A nanobody against a RelE/StbE family toxin

The starting design is a 112-residue nanobody (VHH) that sits against a helical face and a neighbouring strand of its target, a type II toxin-antitoxin mRNA interferase of the RelE/StbE family from an Omnitrophica bacterium. The structures and the effects on binding described here are a model's predictions, presumably sensible ones, and none has been measured.

The target sequence, which may be one domain of the protein, is: MSYILLRAFVKKFDSYRAIEQKTIVEVIDDIKKYFETNQASHGLRIKKLFGKIYEARINIHLRIAFFRNKDVVKFFCLGNHSDIQRCLKSFRKLLK

The starting nanobody is: EVQLVESGGGLVQAGGSLRLSCVASGINASLDHMAWYRQPPGNERDWVATISDDGTSYADSVKGRFTVSRDNAKNTLYLQMNSLEPEDTATYYCWDIYNAIWGQGTLVTVSS

Folding the sequences together gives this model.
Amino acid sequence: MSYILLRAFVKKFDSYRAIEQKTIVEVIDDIKKYFETNQASHGLRIKKLFGKIYEARINIHLRIAFFRNKDVVKFFCLGNHSDIQRCLKSFRKLLK
Amino acid sequence: EVQLVESGGGLVQAGGSLRLSCVASGINASLDHMAWYRQPPGNERDWVATISDDGTSYADSVKGRFTVSRDNAKNTLYLQMNSLEPEDTATYYCWDIYNAIWGQGTLVTVSS
């Protein structure tokens, strides 16, 4: 299983303060563990949006969108609800 | 697959210095965007420093004492730690943000 944080995700990650970055890193690690063990950690909230696209909610202001194709997981969007909607619009062009 | 291996930890007296190394290996290994974190005994992992093409950044608690650098020819990330304090005692981890990979950690113990 391989995991890739796309450039746009990393750029958004860098814009957060250290305390938010710590939480984001912890959720990324929890997502990795979920796919490697098929067991969700306590409090991890992943939902399928459409196709191979998933969302993990960190809190009311912060979400991660990621794409899974077989043994590859790509993290492509990070932010609030509006940020996720904007990323999904752009990312849908790449999935076809 | 990317692998990260930290080294250079050990026991040092307060006021001393250490240089940690993190060697990246594997097909997609790169040092484009790397960070150091540390986990004090019995505590959570905390951010220390980040290096990317846009520059470097540091936690307030280490600013002016620690320097992150990289040698792309050796695929090695460094953390130079000066003026060490007992509060710097922790296991230090390097982290490859693009590949979401942690190293195994290297223990630094600062005695008073």
């Amino acid at each position: 299983m391989s995991y890739i944080l796309l450039r746009a995700f990393v750029k958004k990650f860098d814009s957060y303060r250290a305390i938010e970055q710590k939480t984001i890193v912890e959720v990324i690690d929890d997502i990795k563990k979920y796919f490697e063990t098929n067991q969700a950690s306590h409090g991890l909230r992943i939902k399928k949006l459409f196709g191979k696209i998933y969302e993990a909610r960190i809190n009311i202001h912060l979400r991660i969108a990621f794409f899974r194709n077989k043994d590859v997981v790509k993290f492509f969007c990070l932010g609030n609800h509006s940020d996720i909607q904007r990323c999904l619009k752009s990312f849908r062009k790449l999935l076809k | 697959e990317v692998q990260l291996v930290e080294s250079g930890g050990g026991l040092v007296q307060a006021g001393g210095s250490l240089r940690l190394s993190c060697v990246a290996s594997g097909i997609n290994a790169s040092l484009d965007h790397m960070a150091w974190y540390r986990q004090p005994p019995g505590n959570e992992r905390d951010w220390v420093a980040t290096i990317s093409d846009d520059g470097t950044s540091y936690a307030d608690s280490v600013k002016g004492r620690f320097t992150v650098s990289r040698d792309n020819a050796k695929n090695t990330l460094y953390l130079q730690m000066n003026s060490l304090e007992p509060e710097d005692t922790a296991t230090y981890y390097c982290w490859d943000i693009y590949n979401a990979i942690w190293g195994q950690g290297t223990l630094v113990t600062v005695s008073s």

Numbering runs sequentially along each chain and follows no antibody scheme. In the nanobody's CDR3, I97 rests on target V10 and F13, while Y98 lies against V10 and forms a backbone-to-backbone hydrogen bond with L5 in the target's strand. The backbone of A100 hydrogen-bonds to target K32. From CDR1, H33 also meets V10 and hydrogen-bonds to target D14.

The nanobody's framework takes part too. E44 and D46 form salt bridges with target K22, although E44 also lies near the like-charged target E26. W47 covers target A18, and W102 lies on target V25 and D29, hydrogen-bonding to the latter. Each mutant below carries one swap in the nanobody and is compared with the parent, meaning the best design up to that point.

N99→R, in CDR3, is predicted to be beneficial. The asparagine only grazes target Y3, and the arginine does the same, so the contacts do not explain the gain. The swap adds length and a positive charge at the edge of the interface, and the mutant becomes the parent.

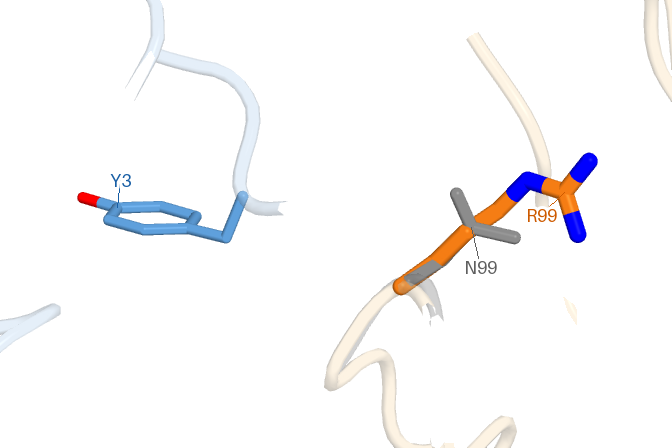
N99→R beside target Y3, with the old side chain in gray, the new one in orange and target residues in blue. Here and below, any dashes link polar atoms that lie close in one sampled model; some don't hold up in repeat predictions, and the text doesn't count them.

A100→P, one step along the loop, is predicted to be strongly deleterious. Proline keeps the backbone hydrogen bond to target K32 and adds packing against target Y3, L5 and I28, while the nanobody's H33 picks up packing on D14. The added contact may come at the price of crowding or a strained loop, since proline is both larger and more rigid than alanine. A100 stays.

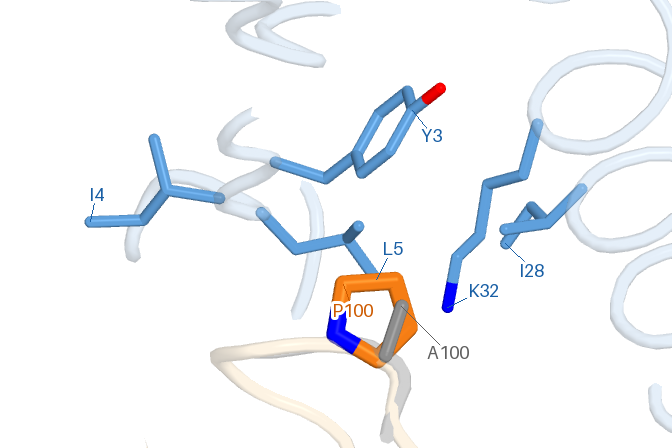
A100→P with target Y3, I4, L5, I28 and K32.

For Y98→W, the prediction is strongly deleterious. Tryptophan preserves the backbone bond to target L5 and the contact with V10, and it also reaches R7 on the same helix. No lost contact accounts for the drop, though the larger ring may fit this spot less comfortably. The parent keeps its tyrosine.

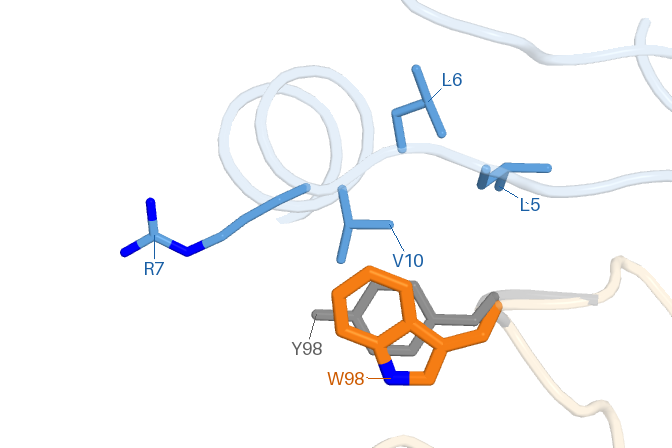
Y98→W with target L5, L6, R7 and V10.

The swap I97→V is predicted to be beneficial. In this parent the isoleucine rests on target V10, and valine holds that contact with one carbon fewer. A compact, branched hydrophobic side chain plausibly covers V10 while sitting more easily among its neighbours. V97 is carried forward along with R99.

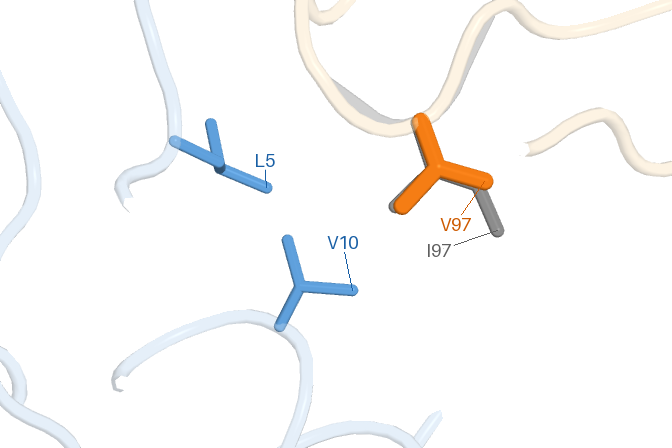
I97→V with target L5 and V10.

R99→G is predicted to be deleterious. Glycine still brushes target Y3, so the contacts say little about why. Removing the side chain takes away its length and charge and also loosens the backbone, any of which could matter. Arginine is retained.

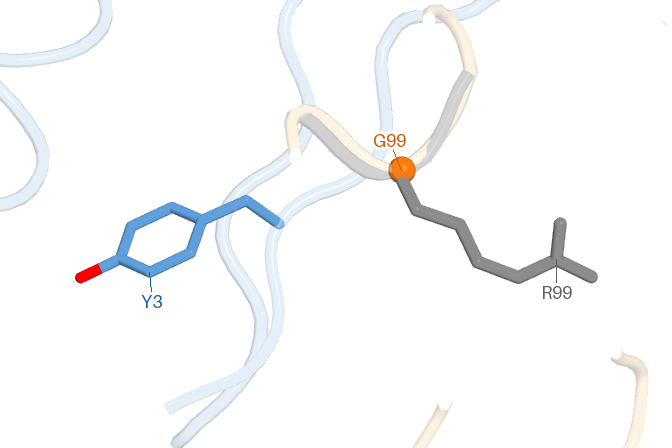
R99→G beside target Y3.

In CDR1, N28→G comes out neutral in the prediction. Neither asparagine nor glycine makes a lasting contact with the target, which fits a position outside the interface. The parent is unchanged.

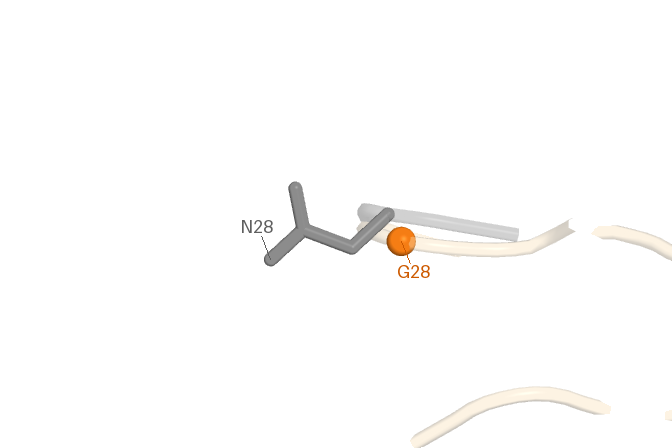
N28→G, with no target residue near enough to be drawn.

Y98→T is predicted to be strongly deleterious. The backbone bond to target L5 survives, but the short threonine does not cover V10 as the ring does. The nanobody's V97 also trades its contact with V10 for one with F13. Leaving this hydrophobic helix residue less covered is a likely cost, and Y98 remains.

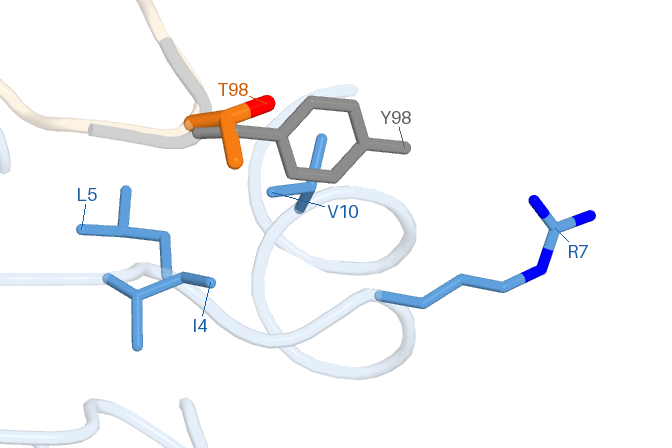
Y98→T with target I4, L5, R7 and V10.

Also in CDR3, I101→L is predicted to be beneficial. Isoleucine has no persistent target contact, whereas leucine just reaches target K32. So light a touch is a thin explanation, and moving the branch point away from the backbone may also help the loop settle between A100 and W102, which both engage the target. L101 joins V97 and R99 in the parent.

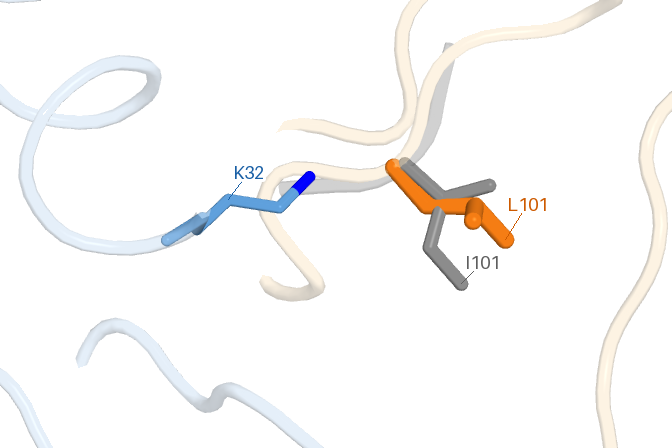
I101→L beside target K32.

The prediction for R99→A is deleterious. Alanine skims target Y3 just as arginine does. Because alanine lacks glycine's unusual flexibility and still falls short, the loss in both mutants probably comes from the missing arginine side chain. R99 stays.

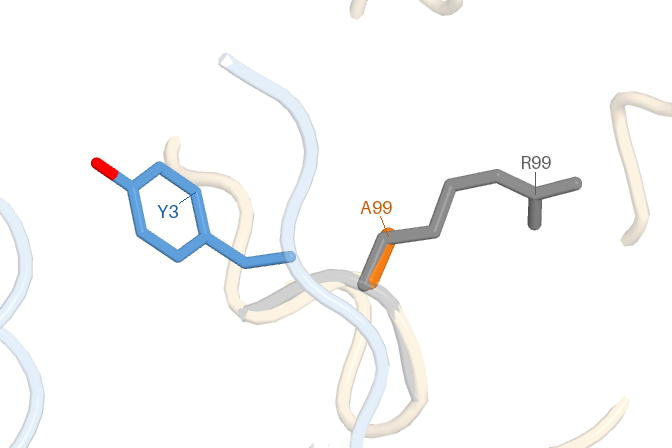
R99→A beside target Y3.

H33→N, in CDR1, is predicted to be strongly deleterious. Asparagine keeps the hydrogen bond to target D14 but gives up histidine's packing on V10, and the nanobody's V97 gains contact with F13. The polar bond alone appears insufficient, as the histidine ring also supplies a flat surface against the helix. The swap is dropped.

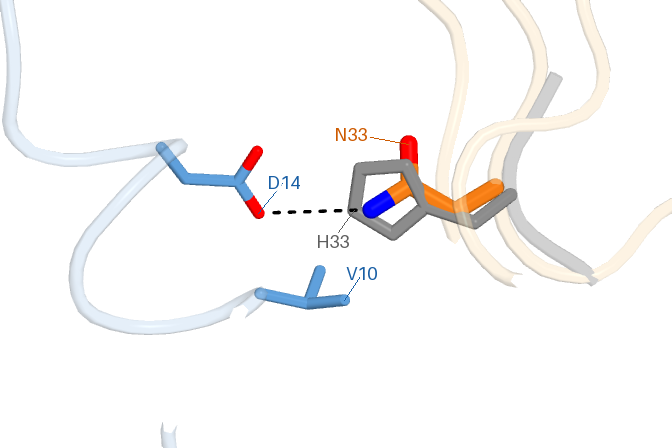
H33→N with target V10 and D14.

With Y98→D, the predicted effect is strongly deleterious. The backbone still pairs with target L5, but neither the aspartate nor the nanobody's H33 now lies against V10, while V97 picks up F13. A short, charged side chain is probably a poor cover for a hydrophobic patch, and it gains no salt bridge to the nearby target R7. Tyrosine is kept.

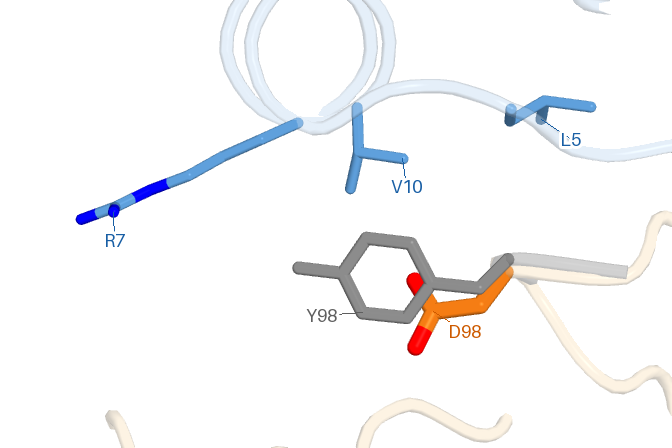
Y98→D with target L5, R7 and V10.

V97→Q is predicted to be deleterious. Glutamine reaches further than valine, touching target L5 and F13 as well as V10, but the nanobody's W95, which packs against F13 in this parent, loses that contact. The longer side chain may displace the tryptophan while placing a polar amide among hydrophobic residues. Valine stays.

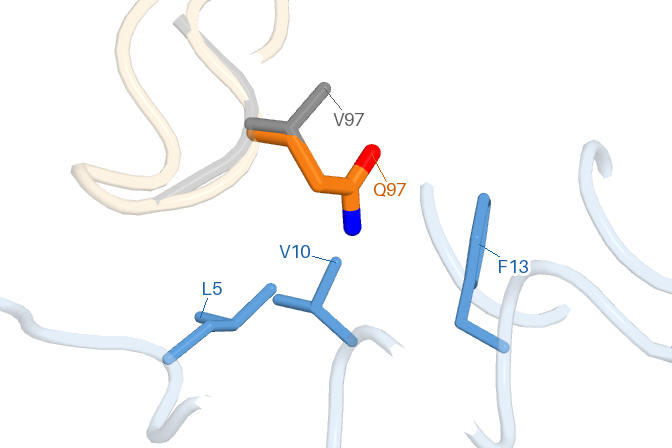
V97→Q with target L5, V10 and F13.

Y98→I is predicted to be deleterious. Isoleucine holds the backbone bond to target L5 and loses the contact with V10. The penalty is smaller than with threonine or aspartate, so hydrophobic character may help, but the tryptophan mutant suggests that shape and size matter as well. The parent is unchanged.

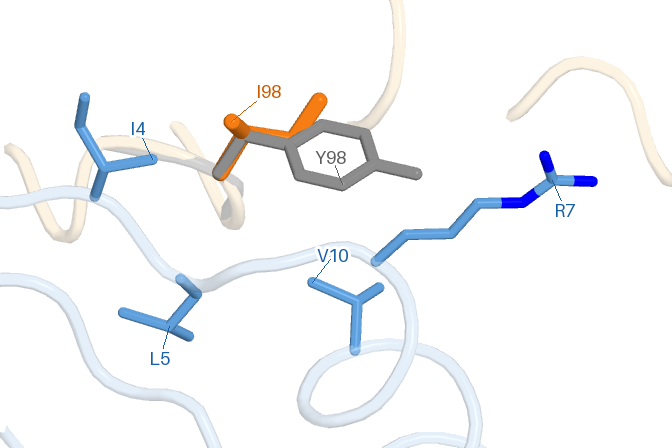
Y98→I with target I4, L5, R7 and V10.

N28→G, now made in the parent that carries L101, is predicted to be neutral. Position 28 again has no stable contact with the target before or after the swap, and the asparagine is left in place.

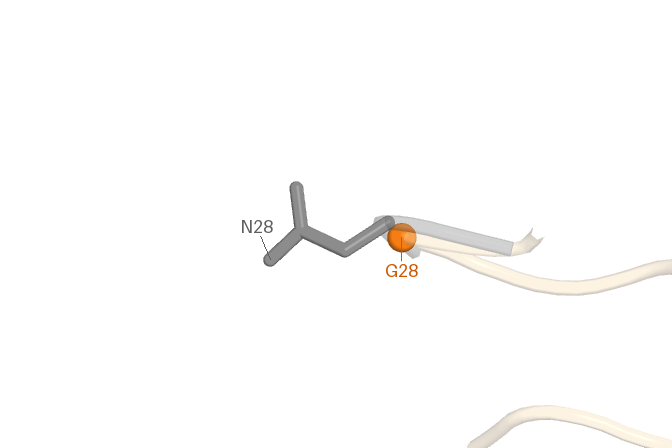
N28→G in the L101 parent, with no target residue near enough to be drawn.

For R99→K, the predicted effect is neutral. Lysine makes the same glancing contact with target Y3. Set beside asparagine, glycine and alanine, it suggests a preference for a long, positively charged side chain, although no salt bridge appears and length cannot be separated from charge. R99 is retained.

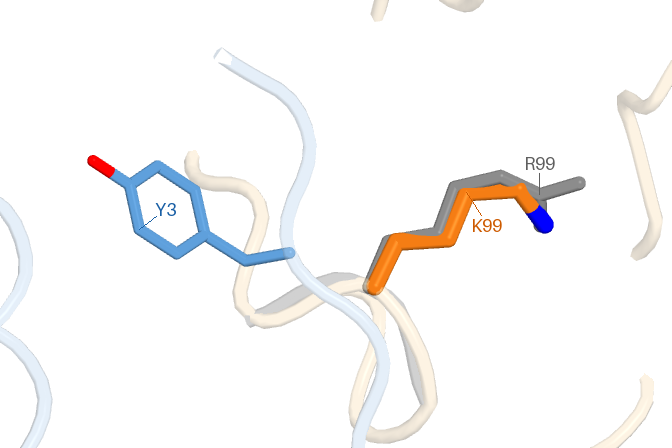
R99→K beside target Y3.

Y98→Q is predicted to be strongly deleterious. Once more the backbone bond to target L5 persists while the side chain's contact with V10 disappears. A flexible polar chain seems unable to stand in for the flat tyrosine ring, so Y98 stays.

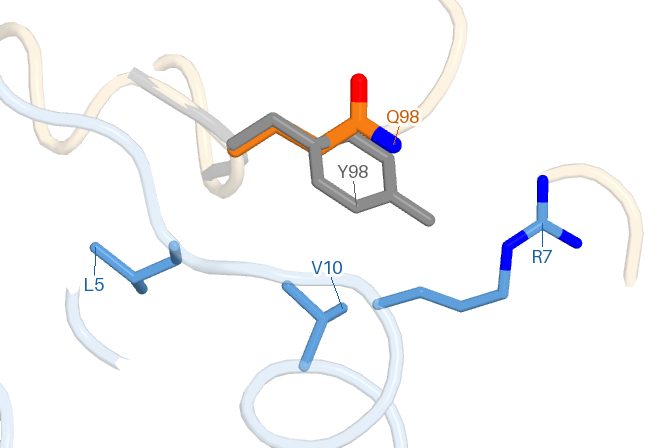
Y98→Q with target L5, R7 and V10.

The prediction for V97→P is strongly deleterious. Valine rests on target V10, but the proline mutant cannot be placed on the target with confidence, so its contacts cannot be read. Proline may distort the backbone just ahead of the bond between Y98 and target L5. The swap is not kept.

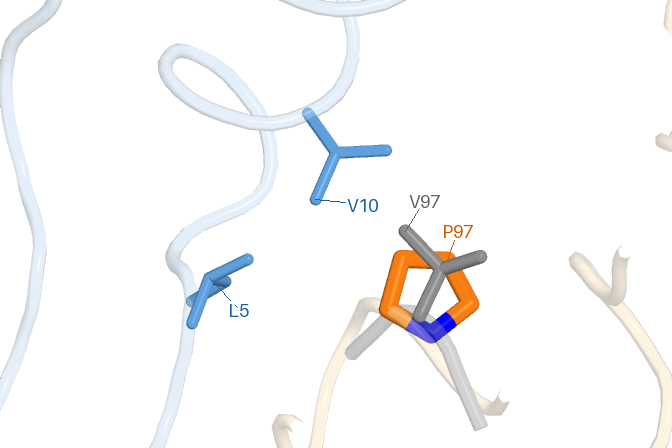
V97→P with target L5 and V10.

A100→T is predicted to be deleterious. Threonine keeps the backbone hydrogen bond to target K32, adds another hydrogen bond to that lysine and presses against target L5 and I28. As with proline, a larger residue makes more contact yet fares worse, which suggests that the space suits a small side chain. Alanine remains.

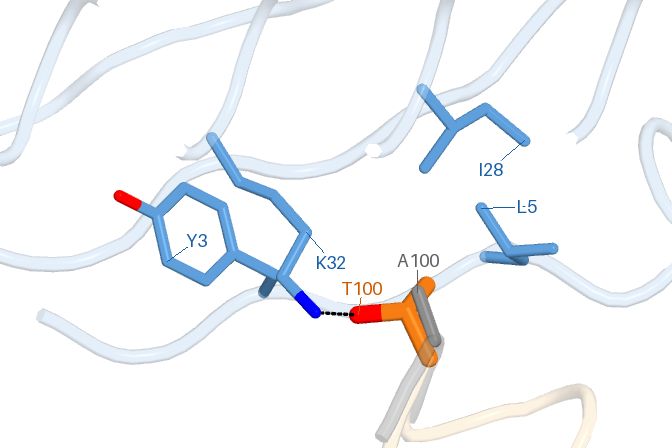
A100→T with target Y3, L5, I28 and K32.

H33→L is predicted to be strongly deleterious. Histidine covers target V10 and hydrogen-bonds to D14, whereas the leucine mutant has no reliable modelled placement on the target. Leucine's side chain cannot hydrogen-bond, so together with the asparagine mutant this suggests that the position needs both packing and a polar partner for D14. H33 is kept.

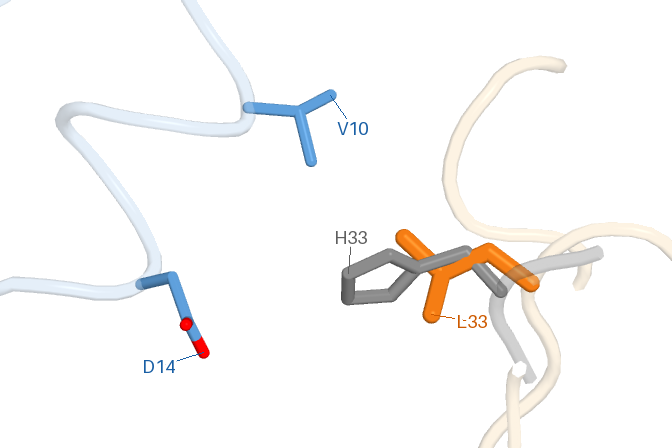
H33→L with target V10 and D14.

The best design carries I97→V, N99→R and I101→L, all in CDR3. It is predicted to be a large improvement on the starting design, and its interface is modelled with confidence.

Its sequence is: EVQLVESGGGLVQAGGSLRLSCVASGINASLDHMAWYRQPPGNERDWVATISDDGTSYADSVKGRFTVSRDNAKNTLYLQMNSLEPEDTATYYCWDVYRALWGQGTLVTVSS

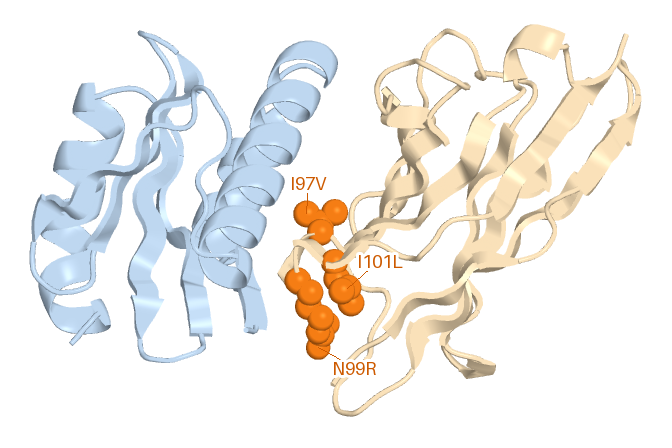
The final complex, with the target in pale blue, the nanobody in pale orange and the side chains that differ from the start as orange spheres.

The predictions favor a binder that closely covers target V10, here with H33, V97 and Y98. Histidine suits position 33, where it can both lie on V10 and hydrogen-bond to target D14. Position 97 does best with a compact hydrophobic side chain, alongside W95 packing on target F13 and V25. At position 98, tyrosine outperforms every replacement tried. The backbone bond to target L5 survives all of those replacements, so the difference appears to lie in the side chain's fit.

Toward the edge of the site, the predictions favor arginine or lysine at 99, a small alanine at 100 with its backbone bonded to target K32, and leucine over isoleucine at 101. Position 28 accepts asparagine and glycine equally. The framework contacts remain in the final model, with E44 and D46 at target K22, W47 at A18, and W102 at V25 and D29. Neither these residues nor W95 are swapped in any mutant, so their individual worth is untested.

The predictions argue against proline at 97 or 100, short side chains at 99, and swaps at 33 or 98 that uncover target V10. They also argue against adding bulk merely to touch more of the target, since Q97, W98, P100 and T100 all extend their contacts and are all predicted to be deleterious.